# Editing a helical minibinder against CzcR

The site on CzcR, a heavy metal resistance protein from Hyphomicrobiales, posed a problem of mixed chemistry. Lysines, arginines and acidic residues surrounded small nonpolar side chains on a helical face, beside a strand and a loop bearing a tryptophan. A binder had to cover the nonpolar surface while accommodating the charges around it.

Target sequence, possibly a single domain: MQPDVELAALRARNAWLEERVAFLDRVLVAALALPLEWRLTVNEARLVSALYGRSECTKDQLMAALYRNDGRDEPMEKIVDVFICKARAKMRPFGANILTRWGHGYSLDGAARAAIDKLNQKVPA

Starting binder, 63 residues: SEEAMMQLLELIEFIKTEVEYVREEGKADSPEGKKTLRNVLEVSLQEMEEIIEEDAAAQAAAQ

Backbone model:
């Protein structure tokens, strides 16, 4: 196999893997159980699920979590801030908090993570 | 409609919570806190206008 053909094949595989990872992330977001009492909308739940999957998320990472949901090329940074703030307001009465990492992004506090952990504890078959 | 009223009340509670959060974080006088509050207010006002317009259109269509 010539080196330029092999490089093209590797790039195609890498692109396919990146799309597969993005797809699985969206499926996992949809499959993650969140406390019903938080009453999150679909987009709010996608952002909270993304925050659960990482120790913290930048705004760019959160915009990517919404990218494929509404068919837009890229959500505005303002929209991420607003959805996060809406989720924060809904979760705070239950002792679960979304923390602002000023100048960086957002994270879930320990109480929010514990609540999600309890709902997603598996019982081995 | 009652649904539209509940949506407006949720936006008001959202704004209140964010103002409280910025104050608690000590960011009320910071450029970062003011920018965040400006973003929240701008988008929320647009959303409130959309809720009112959609509710009015739905009532007109039902007549």
């Amino acid at each position: 196999m010539q080196p330029d053909v092999e490089l093209a094949a590797l790039r195609a595989r890498n692109a396919w893997l990146e799309e597969r990872v993005a797809f699985l992330d969206r499926v996992l977001v949809a499959a993650l159980a969140l406390p019903l009492e938080w009453r999150l909308t679909v987009n709010e739940a996608r952002l909270v699920s993304a925050l659960y999957g990482r120790s913290e998320c930048t705004k760019d990472q959160l915009m990517a979590a919404l990218y494929r949901n509404d068919g837009r090329d890229e959500p505005m940074e303002k929209i991420v801030d607003v959805f996060i703030c809406k989720a924060r307001a809904k979760m705070r009465p239950f002792g679960a908090n979304i923390l602002t990492r000023w100048g960086h992004g957002y994270s879930l506090d320990g109480a929010a993570r514990a609540a999600i952990d309890k709902l997603n504890q598996k019982v081995p078959a | 409609s009652e649904e539209a009223m509940m949506q407006l009340l949720e936006l008001i509670e959202f704004i209140k919570t964010e103002v409280e959060y910025v104050r608690e974080e000590g960011k009320a006088d910071s450029p970062e806190g003011k920018k965040t509050l400006r973003n929240v207010l701008e988008v929320s006002l647009q959303e409130m206008e959309e809720i009112i317009e959609e509710d009015a259109a739905a009532q007109a269509a039902a007549q």

All structures and changes in binding described here were computed, and none was measured. Each step was made on the working design, the best so far, and compared with it.

## Step 1: L11D, K16M and E25Q

The model suggested that L11D, K16M and E25Q together enhanced recognition of the target. All three lay in the binder's first helix. Asp11, like the leucine before it, only grazed the target's Lys86, and position 16 made no lasting contact. Gln25 still rested against the target's Trp102 but lacked the hydrogen bond that Glu25 had made. These contacts did not explain the gain, and no single edit could be credited. All three were carried forward.

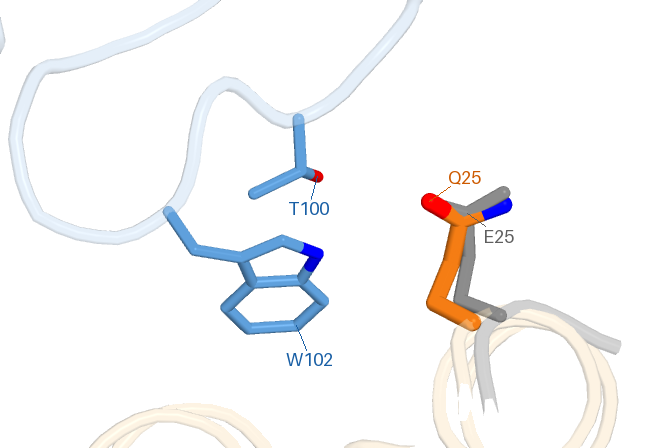
E25Q near the target's Thr100 and Trp102, with the old side chain in gray, the new one in orange and target residues in blue. Here and below, any dashes link polar atoms that lie close in one sampled model; the description keeps to bonds found in a majority of the models.

## Step 2: V22A

With V22A, predicted affinity fell sharply, and the binder could not be placed reliably. Val22, in the first helix, had only brushed the target's Trp102, too little to explain the loss. Its branched side chain may have supported the binder's own fold. Valine stayed.

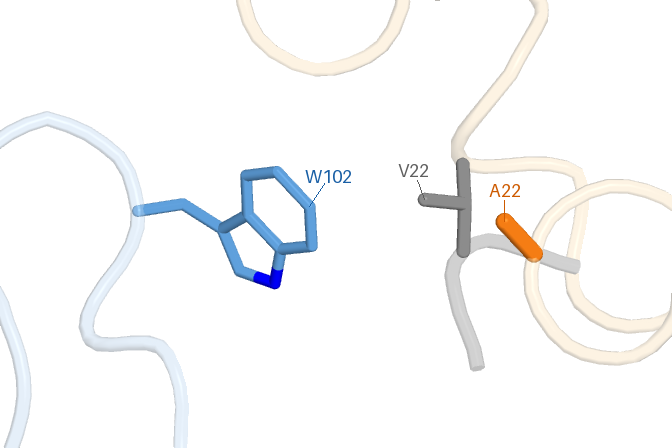
V22A near the target's Trp102, with the variant laid onto the earlier pose.

## Step 3: K27F

K27F was about neutral for predicted binding. In the loop between the binder's helices, phenylalanine lay against the target's Trp102 as lysine had, and the binder's Val22 now also packed against that tryptophan. Aromatic rings often pair well, but this pairing offered no evident advantage, and the edit was dropped.

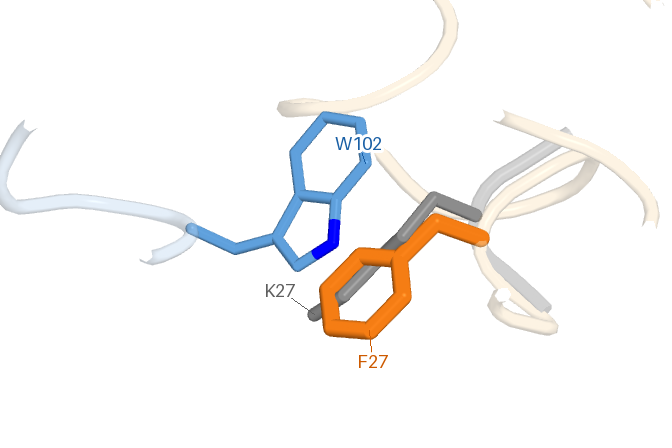
K27F beside the target's Trp102.

## Step 4: K27M

The model suggested that K27M improved recognition. Methionine kept the same loop contact with the target's Trp102. Since phenylalanine had not helped, removing lysine's charge was probably not the whole explanation. A flexible, nonpolar chain may have fitted the tryptophan better than a rigid ring. Met27 joined the working design.

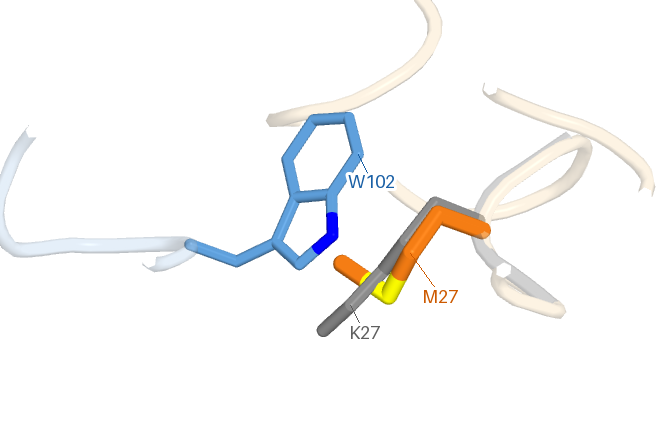
K27M beside the target's Trp102.

## Step 5: V43A

When the binder carried V43A, its predicted affinity fell. Val43, in the second helix, had reached both Lys78 and Val82 of the target, whereas alanine reached only Val82. The missing methyl groups probably left part of the lysine's hydrocarbon stem uncovered. Valine was retained.

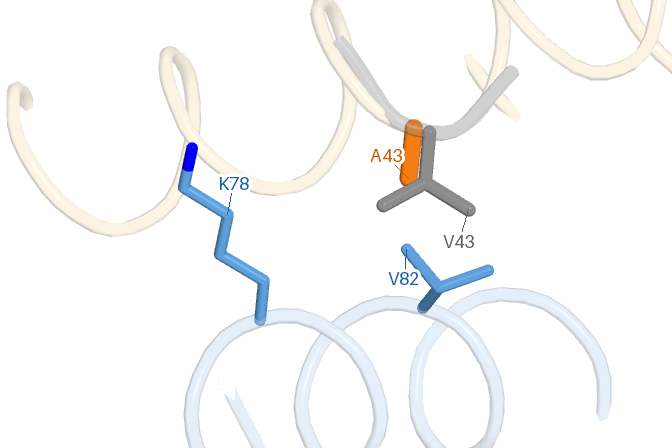
V43A facing the target's Lys78 and Val82.

## Step 6: F14D

F14D was strongly unfavorable for predicted binding. In the working design, the first helix's Phe14 lay across the target's Lys86, Ala89 and Lys90. Aspartate kept only Lys86, forming a salt bridge with it, as did the binder's Asp11. The binder's Thr17 also lost contact with Ala89. The new charge pairs apparently could not replace the ring's broad nonpolar cover, and the edit was rejected.

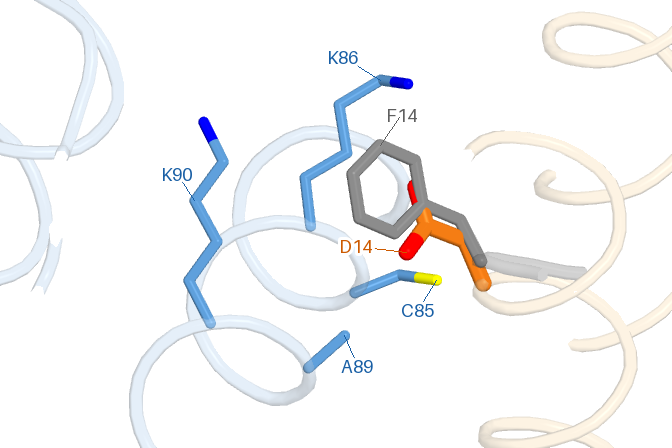
F14D with the target's Cys85, Lys86, Ala89 and Lys90.

## Step 7: E18D, E32D and E47K

The model suggested that E18D, E32D and E47K together severely hindered recognition, leaving the binder's position uncertain. Glu18, in the first helix, had touched the target's Cys85 and formed a salt bridge with Arg88. In the second helix, Glu32 had leaned on the target's Trp102 and Glu47 had paired with Lys86. The aspartates shortened two side chains, while Lys47 put a positive charge near another. Any of these could have contributed, and none was kept.

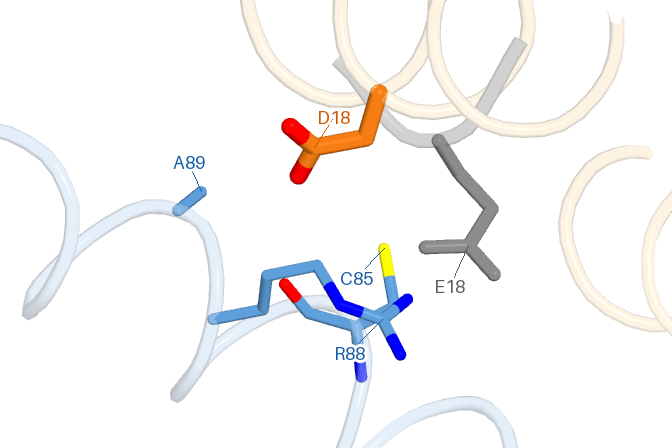
E18D near the target's Cys85, Arg88 and Ala89, with the variant laid onto the earlier pose.

## Step 8: T17N

With T17N, predicted affinity rose. Asparagine preserved this first-helix position's contact with the target's Ala89 and added a hydrogen bond to Arg92. Its amide oxygen extends farther than threonine's hydroxyl and can accept a hydrogen bond from arginine, which plausibly explained the gain. Asn17 was carried forward.

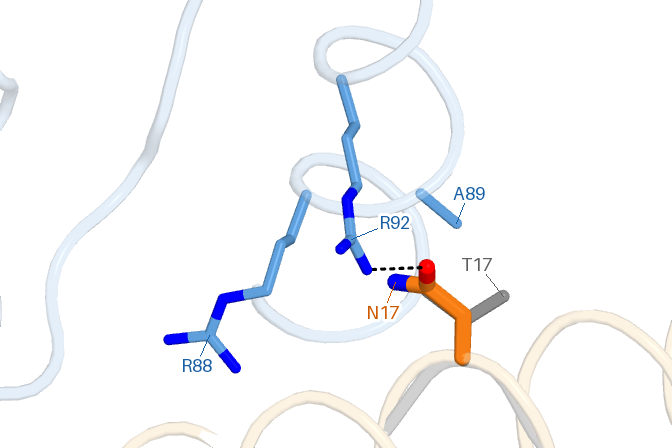
T17N with the target's Arg88, Ala89 and Arg92, the old binder laid onto the new pose.

## Step 9: N39S

N39S was unfavorable for predicted binding. Asn39, in the second helix, had rested against the target's Lys78 and formed a hydrogen bond with Asp81. Serine kept the first contact but lost the second, probably because it was too short. Asparagine remained.

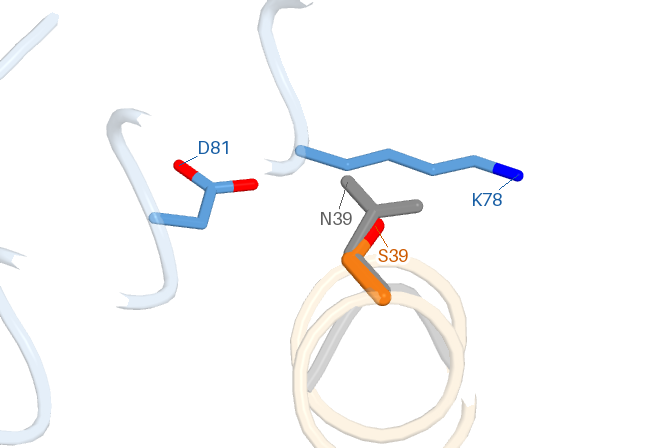
N39S facing the target's Lys78 and Asp81.

## Step 10: E18N, E47K and E50K

The model suggested that E18N, E47K and E50K together greatly weakened recognition, and it found no dependable arrangement for the complex. The edits removed the acids that had paired with the target's Arg88 and Lys86, along with the second helix's Glu50, which had no lasting target contact. Making the binder more positive opposite a basic surface was a plausible cause. Both this step and step 7 altered Glu18 and Glu47, so their separate importance remained unresolved. The set was discarded.

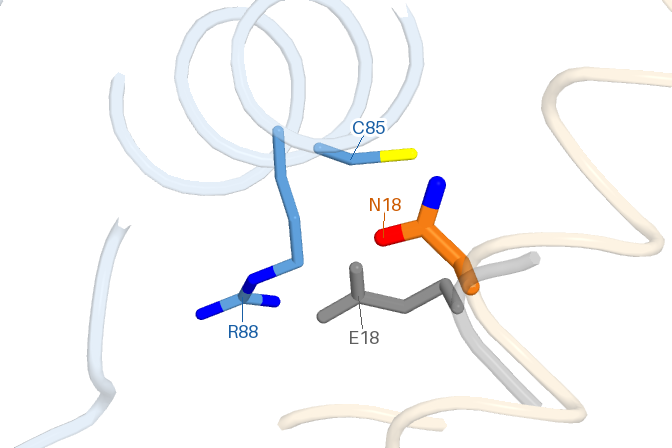
E18N near the target's Cys85 and Arg88, with the variant laid onto the earlier pose.

## Step 11: N17Q, G33L and N39I

When the binder carried N17Q, G33L and N39I, predicted affinity dropped steeply and its placement became unreliable. Gln17 lengthened the side chain that had bonded to the target's Arg92. Leu33 added bulk in the second helix, where glycine had just skimmed the target's Trp102. Ile39 had no polar group to offer the target's Asp81. Crowding or lost hydrogen bonds might have been responsible, but the effects could not be separated. The working design was unchanged.

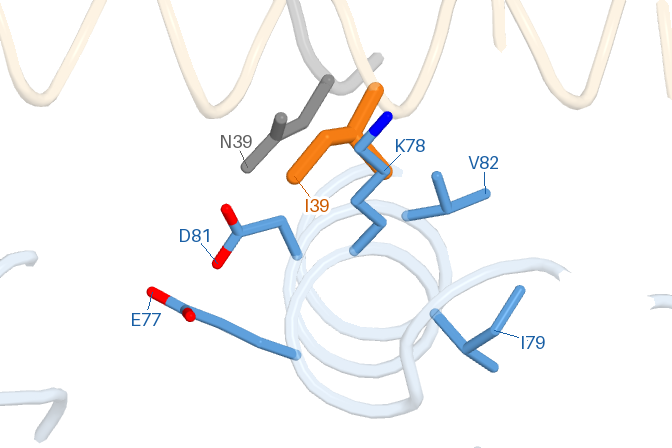
N39I near the target's Glu77, Lys78, Ile79, Asp81 and Val82, with the variant laid onto the earlier pose.

## Step 12: S44L

S44L was favorable for predicted binding. Ser44, in the second helix, had made no consistent contact, while leucine lightly touched the target's Val82 and Lys86. So little contact hardly explained the gain alone. Leucine favors helices more than serine does and may also have steadied the binder. The edit was kept.

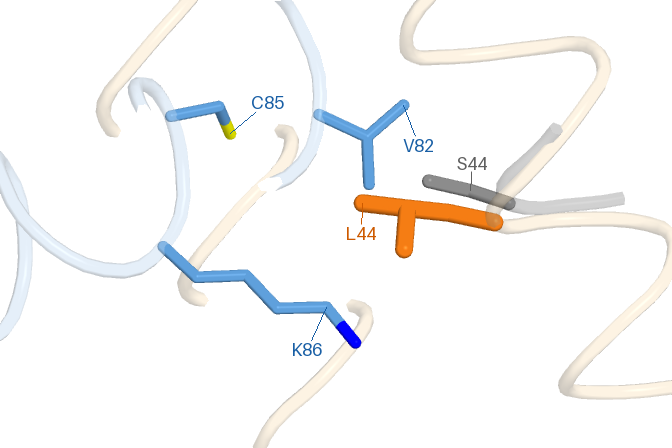
S44L near the target's Val82, Cys85 and Lys86.

## Step 13: Y21K

The model suggested that Y21K badly impaired recognition, with no trustworthy position for the binder. From the first helix, Tyr21 had packed against the target's Arg88, Thr100 and Trp102 and formed a hydrogen bond with the backbone of Thr100. Lysine offered neither the ring nor the hydroxyl, and its charge was probably unwelcome beside the arginine. Tyrosine stayed.

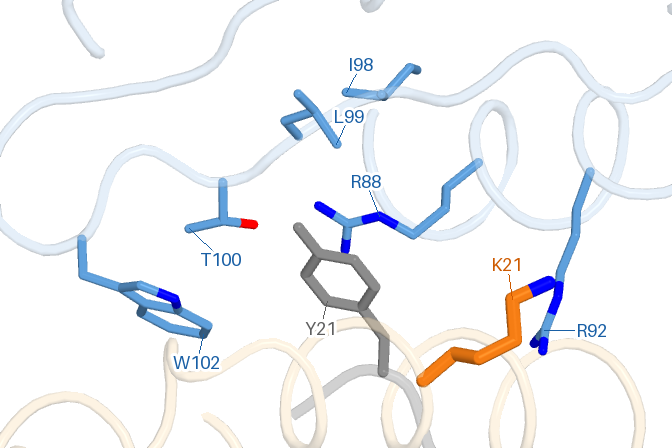
Y21K near the target's Arg88, Arg92, Thr100 and Trp102, with the variant laid onto the earlier pose.

## Step 14: F14M

With F14M, predicted affinity declined. Methionine reached the same target residues as phenylalanine, Lys86, Ala89 and Lys90, so no lost partner explained the result. A flat, rigid ring may have covered them more fully than a thin, flexible chain. The edit was not adopted.

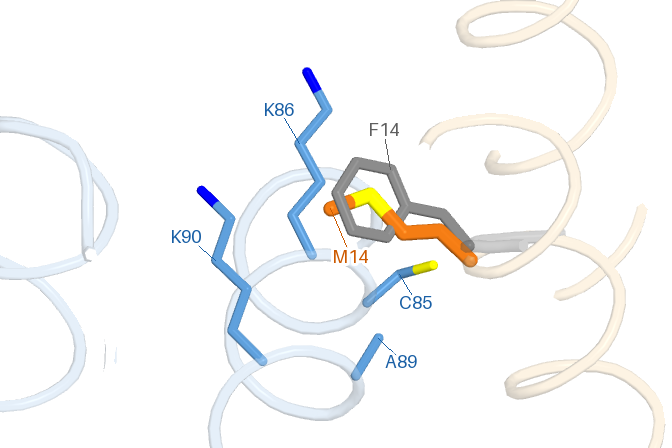
F14M with the target's Cys85, Lys86, Ala89 and Lys90.

## Step 15: F14N

F14N was highly unfavorable for predicted binding. Asparagine held none of phenylalanine's contacts, and the binder shifted on the target. Its Asn17 lost both Ala89 and the hydrogen bond to Arg92, and its Glu32 left Trp102. Since both small polar replacements had fared very poorly and methionine less so, nonpolar bulk here seemed to seat the binder. Phe14 was retained.

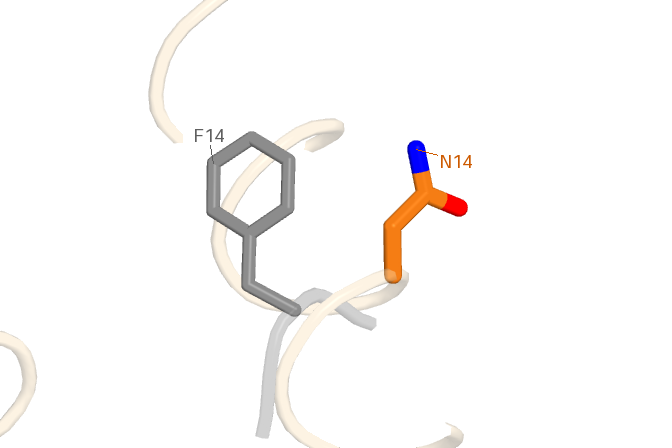
F14N, with the old binder laid onto the new pose and no target residue close enough to draw.

## Step 16: L44M

The model suggested that L44M left recognition essentially unchanged. Methionine packed against the target's Val82 and Lys86, which leucine had only grazed, and the binder's Val40 gained contact with Asp81. The extra contact brought no evident benefit, consistent with either nonpolar, helix-favoring residue being sufficient. Leucine stayed.

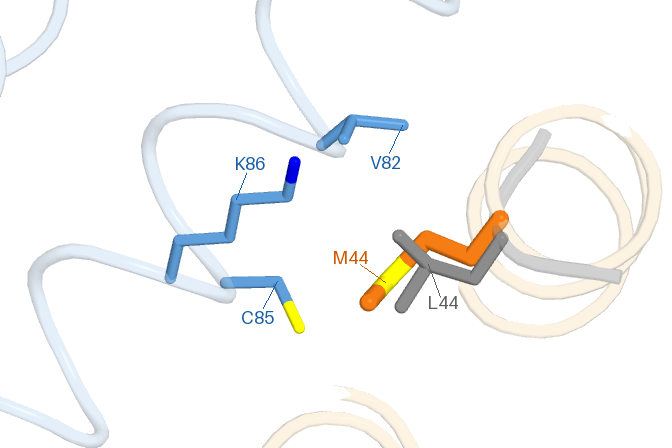
L44M near the target's Val82, Cys85 and Lys86.

## The resulting design

The best design came from step 12 and carried L11D, K16M, T17N, E25Q, K27M and S44L. It was predicted to bind far better than the starting binder, with a confidently modelled interface.

Final sequence: SEEAMMQLLEDIEFIMNEVEYVREQGMADSPEGKKTLRNVLEVLLQEMEEIIEEDAAAQAAAQ

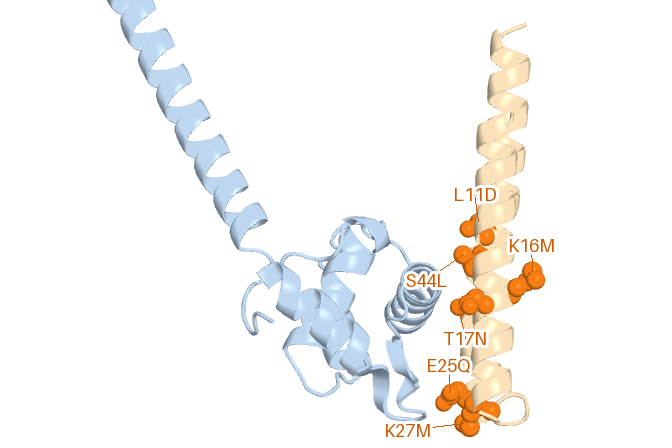
The whole final complex, with the target in pale blue, the binder in pale orange and side chains that differ from the start as orange spheres.

## What this target wanted from a binder

The predictions favored two aromatic anchors on the binder's first helix. Phe14 covered the target's Lys86, Ala89 and Lys90, while Tyr21 spanned Arg88, Thr100 and Trp102. They also favored flexible, nonpolar methionine at binder position 27 beside Trp102, valine over alanine at 22 and 43, and leucine or methionine at 44. Asparagine suited positions 17 and 39, where it formed hydrogen bonds with the target's Arg92 and Asp81.

Salt bridges completed the modelled interface. The binder's Glu18, Glu24, Glu42 and Glu47 paired with the target's Arg88, Arg92, Lys78 and Lys86, respectively, and its Lys35 paired with Glu77, although none was tested alone.

The predictions argued against replacing either ring with a polar or charged side chain, trimming the valines or Asn39, and making combined edits that disturbed Glu18 and Glu47. An added contact was not enough in itself: a new salt bridge did not make up for losing Phe14, and closer packing at position 44 brought no clear predicted gain.